# Designing a nanobody against an Aeromicrobium pyridoxamine 5'-phosphate oxidase family protein

The starting design is a 118-residue nanobody (VHH) modelled against a pyridoxamine 5'-phosphate oxidase family protein from Aeromicrobium, possibly a single domain of it. All structures and binding effects here are computed; none are measured.

Target sequence: MSQTGPTVLDHDEALALLGAGVVGRIAFVDHDGTLQLVPVNYRELDGDVFWLTAAGGILARSADADQVAFQVDHHDDTFQSGWSILLRGRAEVVHDEGLAATLADRGLRPWAPGERTTLVRLRAAAMTGRRVRLAPA

Starting nanobody: QVQLVESGGGLVQAGGSLRLSCAASRSIERVPMFGWYRQAPGKQRELVADILIKGSTDYADSVKGRFTIARDNAKNTAYLQMNSLKPEDTAVYYCNALLRGSGPGGLWGQGTQVTVSS

This is the structural model for those sequences.
């Protein structure tokens, strides 16, 4: 009778929470075998996660990985509210200017004005969402 | 810009009831999560209840069985029905909403006072 363990979120509830977040982390094995774990500003659109990267940078190489994981979470200090979303899938570089404009209108913009960046999409093959309830001390 | 408008607070005798409302201003996007928090003088703000877009709820142990959170997605409104009120429930009650793309913390209302007298 665990009232304090994680609860698996309904898919649509997890998707809605994913859409509310703006910073997450991606993980992948780089071409030299290095395990990368990198925070990213992201936006969700239609179940996919998008981020910007410098061309040829570490995050751009995620498009070459066999699998990419993405995670976002939120917890507050009240012990009773938190959630975590984990995605797995493949990343790809996106060359669609219309899509890039849509995401920019939703707040996905380069760190510095005028910085040239490449858009990367994580096509999620799997999503798991969990709700965390922490018992009061 | 989306704003949260809280209502329904006031003074009530112990054992009484109040119903709080929190309306998000017009939004094209449905609100993924509403929460009610409260803060008593000299204490940290605490979660009272939250509700997700499909109706999944969670409650603080101190209010289970007495408080009920609900939402009306068509109106972007959350409600908190508070029954069997105790003096310990006296606090400012705040509505919180996570919005699409809002980032951590979401949007907060200005709060509504609930005072429960003995």
């Amino acid at each position: 009778m665990s009232q304090t363990g994680p609860t698996v979120l309904d898919h649509d509830e997890a998707l809605a929470l994913l859409g509310a977040g703006v910073v997450g982390r991606i993980a992948f094995v780089d071409h030299d075998g290095t395990l990368q774990l990198v925070p990213v500003n992201y936006r969700e659109l239609d179940g996919d996660v998008f981020w910007l990267t410098a061309a040829g940078g570490i995050l751009a190489r995620s498009a070459d990985a066999d699998q990419v994981a993405f995670q976002v979470d939120h917890h507050d200090d009240t012990f009773q509210s938190g959630w975590s979303i984990l995605l797995r899938g493949r990343a790809e570089v996106v060359h669609d200017e219309g899509l890039a404009a849509t995401l920019a209108d939703r707040g996905l913009r380069p760190w510095a004005p005028g910085e040239r960046t490449t858009l990367v999409r994580l096509r999620a093959a799997a999503m798991t969402g969990r709700r965390v309830r922490l018992a009061p001390a | 810009q989306v704003q949260l408008v809280e209502s329904g607070g006031g003074l009530v005798q112990a054992g009484g009831s109040l119903r709080l409302s929190c309306a998000a201003s017009r939004s094209i996007e449905r609100v993924p999560m509403f929460g009610w928090y409260r803060q008593a003088p000299g204490k940290q703000r605490e979660l009272v209840a939250d509700i997700l877009i499909k109706g999944s709820t969670d409650y603080a142990d101190s209010v289970k069985g007495r408080f009920t959170i609900a939402r009306d997605n068509a109106k972007n409104t959350a409600y908190l029905q508070m029954n069997s009120l105790k003096p310990e429930d006296t606090a400012v009650y705040y509505c919180n909403a996570l919005l699409r793309g809002s980032g951590p913390g979401g949007l907060w209302g200005q709060g509504t006072q609930v005072t429960v007298s003995s």

Numbering is sequential along each chain, not an antibody scheme. The binder's CDR1 and CDR2 lie along a target helix containing Glu13, Ala16 and Leu17. In CDR2, Lys54 pairs with target Asp10 and Asp12, Asp50 with target Arg131, and Asp58 with target Arg133. CDR3 hydrogen-bonds through its backbone to Gly19 and Ala20 at the helix end and touches target Trp83.

Mutations are always in the binder, and each trial is compared with the parent, the best design so far.

## Trial 1: Leu52Ile/Asp58Asn/Leu98Ile

Following Leu52Ile/Asp58Asn/Leu98Ile, the complex is predicted to be less stable. Ile52 still packs against target Glu13 and Arg131, but the backbone hydrogen bonds from binder Lys54 and Ser56 to Glu13 disappear. Neutral Asn58 gives up the salt bridge to target Arg133, and Ile98 only grazes target Trp83. The lost polar contacts plausibly matter, though no single mutation can be blamed.

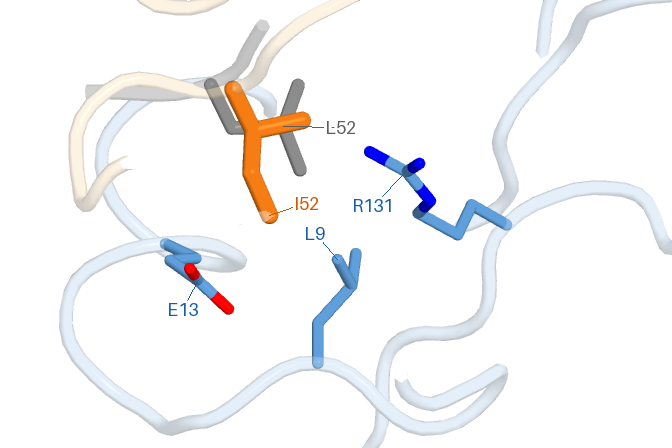
Leu52Ile near target Leu9, Glu13 and Arg131, with the old side chain gray, the new one orange and target residues blue. Each close-up shows one of several predicted models, with close polar atoms joined by dashes; some don't hold up in repeat predictions, and the text doesn't count them.

## Trial 2: Leu52Tyr

Introducing Leu52Tyr sharply lowers the predicted affinity. Leucine at this CDR2 position fits against target Glu13 and Arg131, whereas tyrosine yields no reliable binding arrangement. The ring may be too bulky for the space.

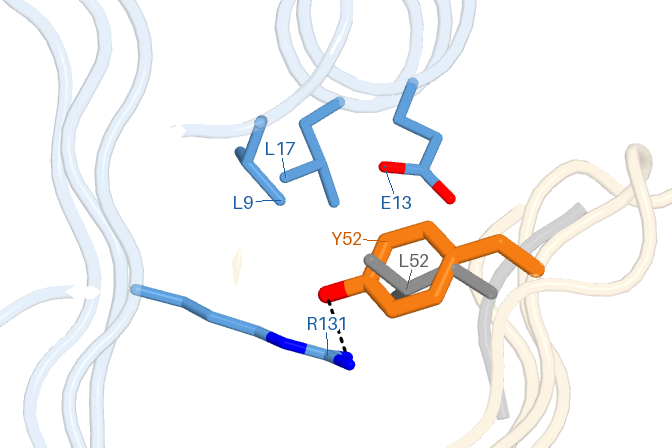
Leu52Tyr with target Leu9, Glu13, Leu17 and Arg131.

## Trial 3: Ile53Asn/Asp58Pro/Gly101Pro

Under Ile53Asn/Asp58Pro/Gly101Pro, the interface is expected to become much weaker. The binder cannot be placed with confidence, so the cause is uncertain. The mutations put at risk Ile53's packing on the target helix, Asp58's salt bridge and Gly101's backbone bond to target Gly19. Proline also restricts the backbone and has no amide hydrogen to donate.

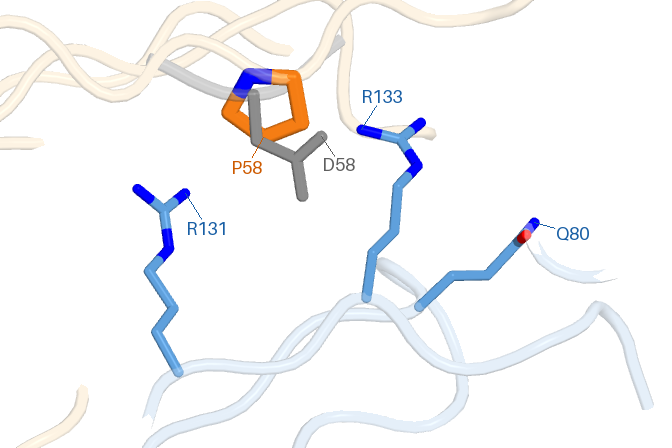
Asp58Pro with target Gln80, Arg131 and Arg133.

## Trial 4: Leu98Gly

The binder with Leu98Gly roughly matches the parent in predicted binding. Removing this CDR3 side chain ends its packing against target Trp83, and the binder shifts. Its Pro32 moves from target Ala16 to Ala20, and its Leu52 reaches target Leu9. These new contacts may offset the loss.

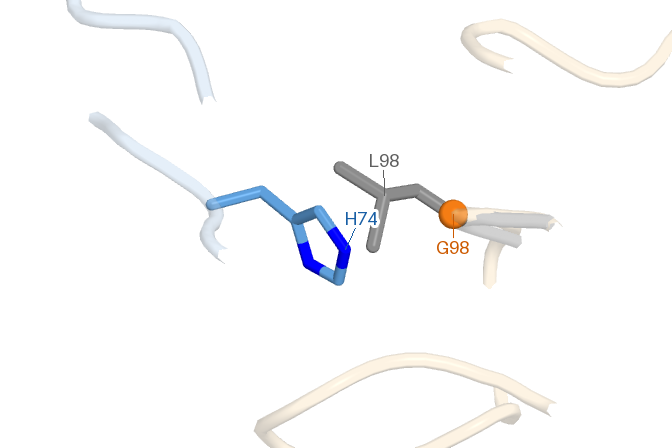
Leu98Gly near target His74, with the old binder superposed on the new pose.

## Trial 5: Leu52Ile/Gly55Glu/Arg100Leu

The Leu52Ile/Gly55Glu/Arg100Leu variant is predicted to bind less avidly than the parent. Glu55 brings a negative charge to an acidic region of the target and finds no lasting partner. Leu100 trades arginine's bonds with target Glu44 for packing against Gly19. As in trial 1, which also includes Leu52Ile, binder Lys54 and Ser56 lose their backbone bonds to target Glu13. Branching at position 52 may disturb CDR2, but it is not tested alone.

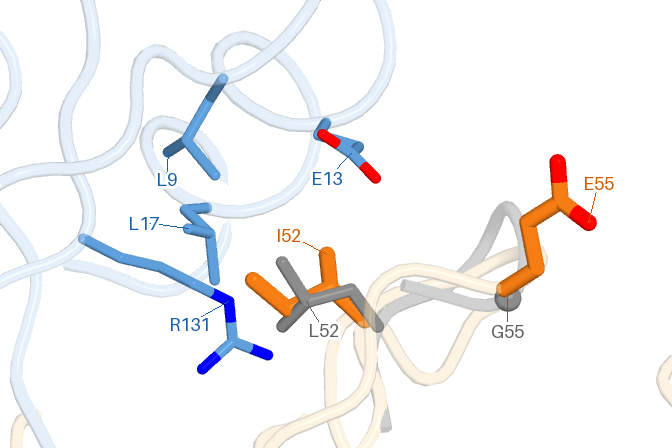
Leu52Ile and Gly55Glu with target Leu9, Glu13, Leu17 and Arg131.

## Trial 6: Met33Tyr

Following Met33Tyr, the modelled complex is about equally stable. Methionine in CDR1 packs against target Leu17, while tyrosine only brushes Leu17 and Ser81. Binder Leu98 gains contact with target His74, which may help compensate.

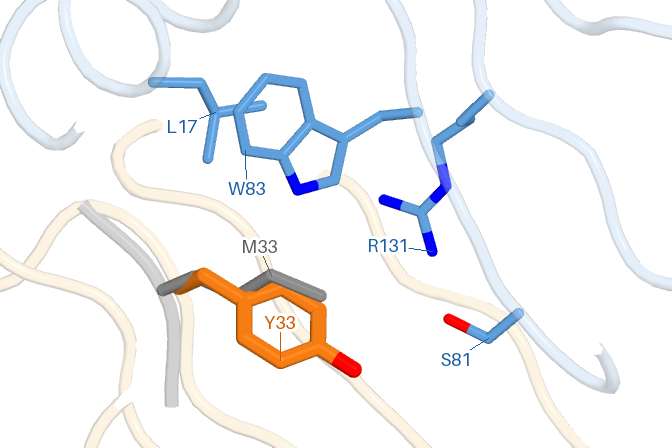
Met33Tyr with target Leu17, Ser81, Trp83 and Arg131.

## Trial 7: Arg100Tyr

Introducing Arg100Tyr raises the predicted affinity. Arginine at this CDR3 position forms a salt bridge with target Glu44 but also sits near the positive charge of target Arg106. Tyrosine rests against target Gly19 instead, and binder Ser56 gains a hydrogen bond to target Glu13. Relieving repulsion while covering the helix end probably outweighs the lost bridge. Leucine does both in trial 5 without a net gain, so either the ring matters or the accompanying mutations mask a benefit. Arg100Tyr is carried forward.

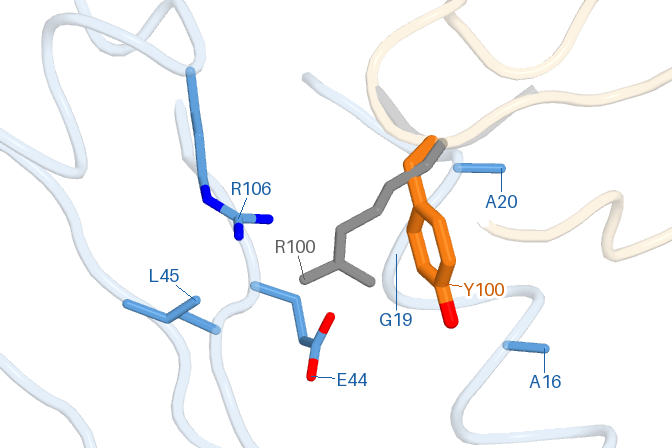
Arg100Tyr with target Ala16, Gly19, Ala20, Glu44, Leu45 and Arg106.

## Trial 8: Pro104Tyr

Under Pro104Tyr, the interface is predicted to become stronger. Proline at this CDR3 position touches target His74 and Trp83. Tyrosine keeps that packing, extends to Leu17, Ala20, Gly21, Val72 and Asp73, and hydrogen-bonds to the Leu17 backbone. It appears to fill a pocket between helix and strands, where the ring can be buried and the hydroxyl still has a partner. Pro104Tyr joins Arg100Tyr in the parent.

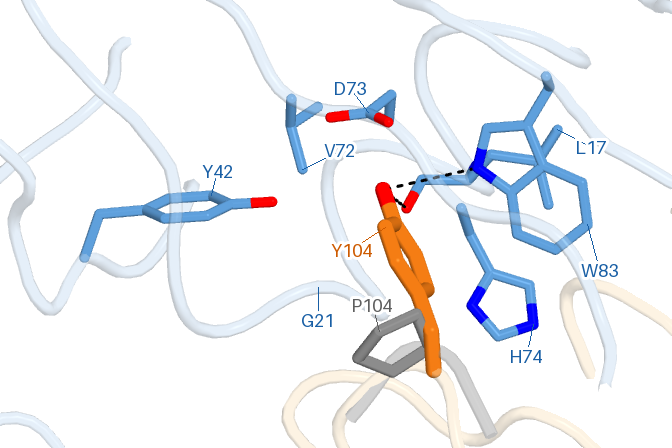
Pro104Tyr with target Leu17, Gly21, Tyr42, Val72, Asp73, His74 and Trp83.

## Trial 9: Leu98Ile

The binder with Leu98Ile is predicted to match the parent. Isoleucine keeps the contact with target Trp83 and drops the one with Ala20. Together with the glycine result, this suggests that position 98 contributes little by itself. The parent is unchanged.

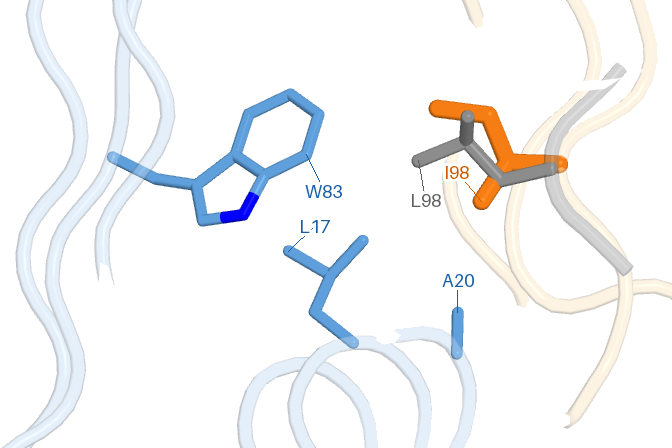
Leu98Ile with target Leu17, Ala20 and Trp83.

## Trial 10: Met33Tyr/Ile53Leu/Leu98Ile

The Met33Tyr/Ile53Leu/Leu98Ile variant is expected to bind about as well as the parent. Tyr33 hydrogen-bonds to target Ser81 and stays against Trp83, but leaves Leu17. Leu53 keeps target Ala16 while losing Glu13, and Ile98 again loses Ala20. The gains and losses seem to cancel, and nothing is carried forward.

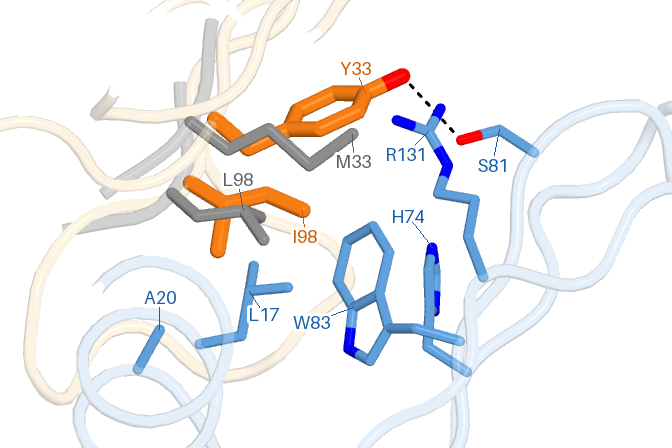
Met33Tyr and Leu98Ile with target Leu17, Ala20, His74, Ser81, Trp83 and Arg131.

## Trial 11: Ile53Leu/Leu98Ile/Gly101Tyr

Following Ile53Leu/Leu98Ile/Gly101Tyr, the computed complex is far less stable. The binder shifts, and its Pro32 and Met33 lose their packing on the target helix. Position 101 loses its backbone bond to target Gly19, and the new ring makes no consistent contact. The other two mutations are tolerated in trial 10, so the problem may lie with Tyr101 or with this particular combination.

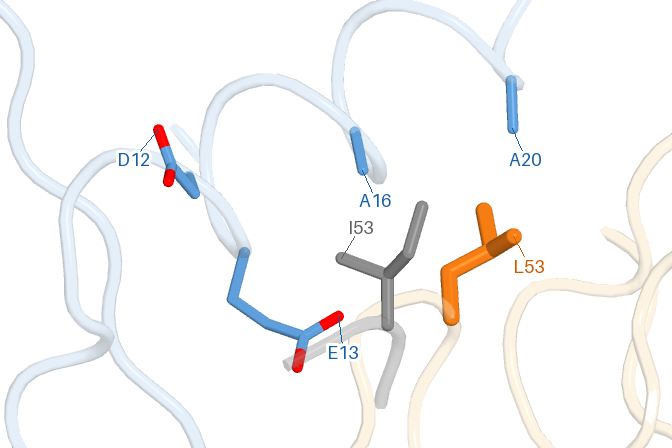
Ile53Leu with target Asp12, Glu13, Ala16 and Ala20.

## Trial 12: Gly101Tyr

Introducing Gly101Tyr alone leaves the predicted affinity about the same. The backbone bond to target Gly19 survives, while the tyrosine packs against target Arg43 and Arg106 and hydrogen-bonds to Arg106 and the Glu44 backbone. The contacts do not explain why these additions bring no gain. The result does suggest that the drop in trial 11 depends on the combination. The parent keeps Gly101.

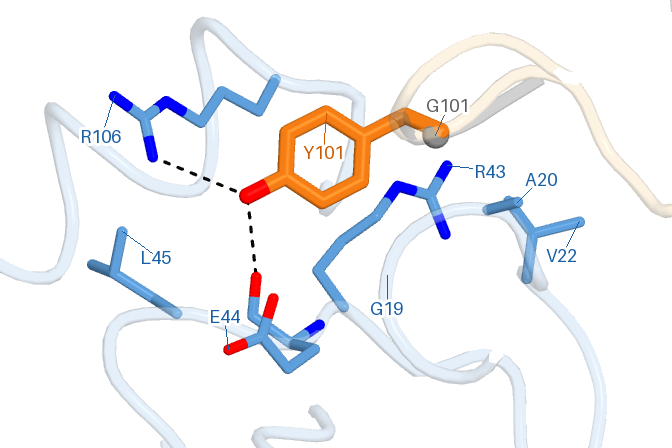
Gly101Tyr with target Gly19, Ala20, Val22, Arg43, Glu44, Leu45 and Arg106.

## Trial 13: Gly103Lys

Under Gly103Lys, the modelled interface becomes much weaker. Glycine's backbone bond to target Ala20 is lost, and lysine finds no stable partner. The neighboring binder Tyr104 also loses its hydrogen bond and packing with target Leu17. Glycine probably permits a close approach or a turn that seats Tyr104.

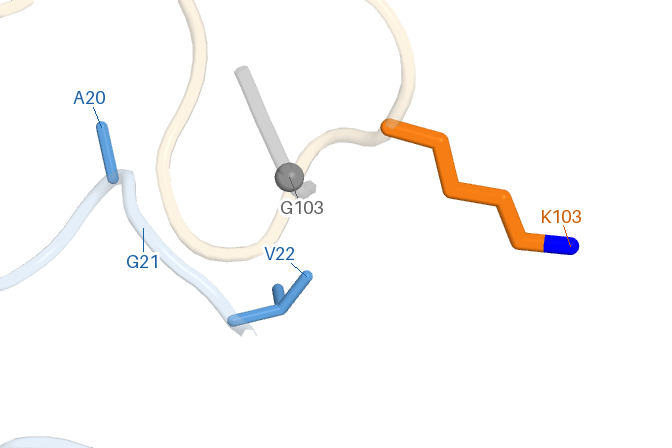
Gly103Lys with target Ala20, Gly21 and Val22.

## Trial 14: Asp58Gly/Tyr59Phe/Gly103Arg

The binder with Asp58Gly/Tyr59Phe/Gly103Arg underperforms the parent in predicted binding. Gly58 cannot form the salt bridge to target Arg133, while position 59 has little contact before or after. As with lysine, Arg103 loses the bond to target Ala20, and binder Tyr104 loses its bond to target Leu17. The changes at 58 and 103 could both contribute.

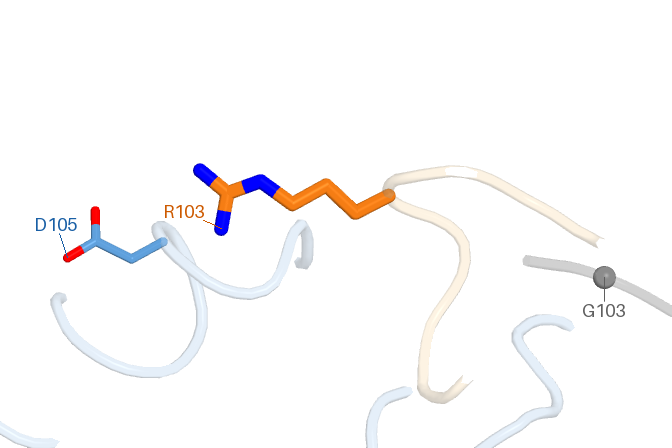
Gly103Arg near target Asp105, with the old binder superposed on the new pose.

## Trial 15: Met33Tyr/Leu98Ile/Gly101Tyr

The Met33Tyr/Leu98Ile/Gly101Tyr variant is predicted to bind more avidly than the parent. Tyr33 hydrogen-bonds to target Ser81 and, like Ile98, packs against Trp83. Tyr101 keeps the backbone bond to target Gly19, lies against Arg43 and Arg106, and bonds to the Glu44 backbone. Framework Tyr37 of the binder also gains contact with target Thr78. Each mutation is about neutral in its earlier single test, so the gain appears to belong to the combination. All three are carried forward.

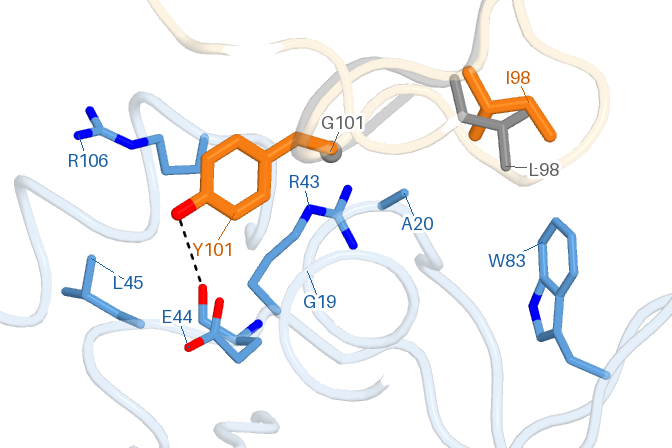
Gly101Tyr and Leu98Ile with target Gly19, Ala20, Arg43, Glu44, Leu45, Trp83 and Arg106.

## Trial 16: Ser56Tyr/Ser102Arg/Gly103Trp

Following Ser56Tyr/Ser102Arg/Gly103Trp, the complex is predicted to be far less stable. Tyr56 loses serine's hydrogen bonds to target Glu13, and positions 102 and 103 both lose their backbone bonds to target Ala20. Trp103 does pack against target Ala20, Gly21, Asp73 and His74, but the binder shifts. The added bulk apparently cannot replace what these small residues provide, though their separate effects are unresolved.

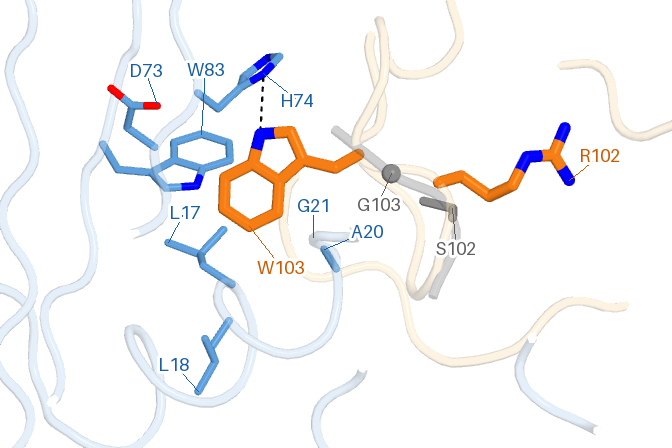
Gly103Trp and Ser102Arg with target Leu17, Leu18, Ala20, Gly21, Asp73, His74 and Trp83.

## Trial 17: Tyr104Gly

Introducing Tyr104Gly lowers the predicted affinity. The ring's packing and its hydrogen bond to target Leu17 vanish, leaving only a backbone bond to target His74. This supports the inference from trial 8 that filling the pocket matters. The parent keeps Tyr104.

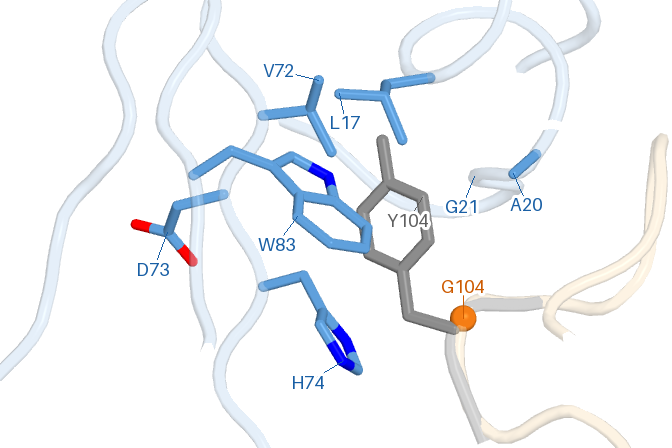
Tyr104Gly with target Leu17, Ala20, Gly21, Val72, Asp73, His74 and Trp83.

## The best design and what the target favors

The best design, from trial 15, carries Met33Tyr/Leu98Ile/Arg100Tyr/Gly101Tyr/Pro104Tyr. It is predicted to bind far better than the starting nanobody, and its interface is modelled with confidence.

Final sequence: QVQLVESGGGLVQAGGSLRLSCAASRSIERVPYFGWYRQAPGKQRELVADILIKGSTDYADSVKGRFTIARDNAKNTAYLQMNSLKPEDTAVYYCNAILYYSGYGGLWGQGTQVTVSS

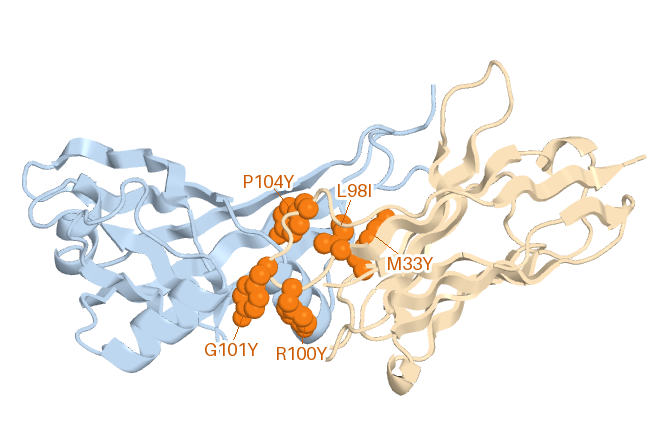
The whole final complex, with the target pale blue, the binder pale orange and side chains that differ from the start as orange spheres.

The predictions favor a CDR3 that wraps the end of the target helix. The best-supported choices are binder Tyr104, filling the pocket lined by target Leu17, Val72, His74 and Trp83, and Tyr100 in place of arginine near target Arg106. Between them, binder residues 101 to 103 bond through their backbones to target Gly19 and Ala20, with glycine preferred at 103. Binder Tyr33, Ile98 and Tyr101 are favored as a set, although position 98 is otherwise tolerant.

In CDR2, the predictions favor keeping Leu52 and Ile53 against the helix and preserving the hydrogen bonds from residues 54 to 56 to target Glu13. The best design also retains charge pairs from binder Lys54, Asp50 and Asp58 to target Asp12, Arg131 and Arg133, respectively. Every variant replacing Asp58 is predicted to fare worse, though always alongside other mutations.

The changes to avoid, according to the predictions, are tyrosine at 52, large side chains at 103, loss of the ring at 104, and combinations that pull CDR2 or CDR3 off their backbone hydrogen bonds to the helix.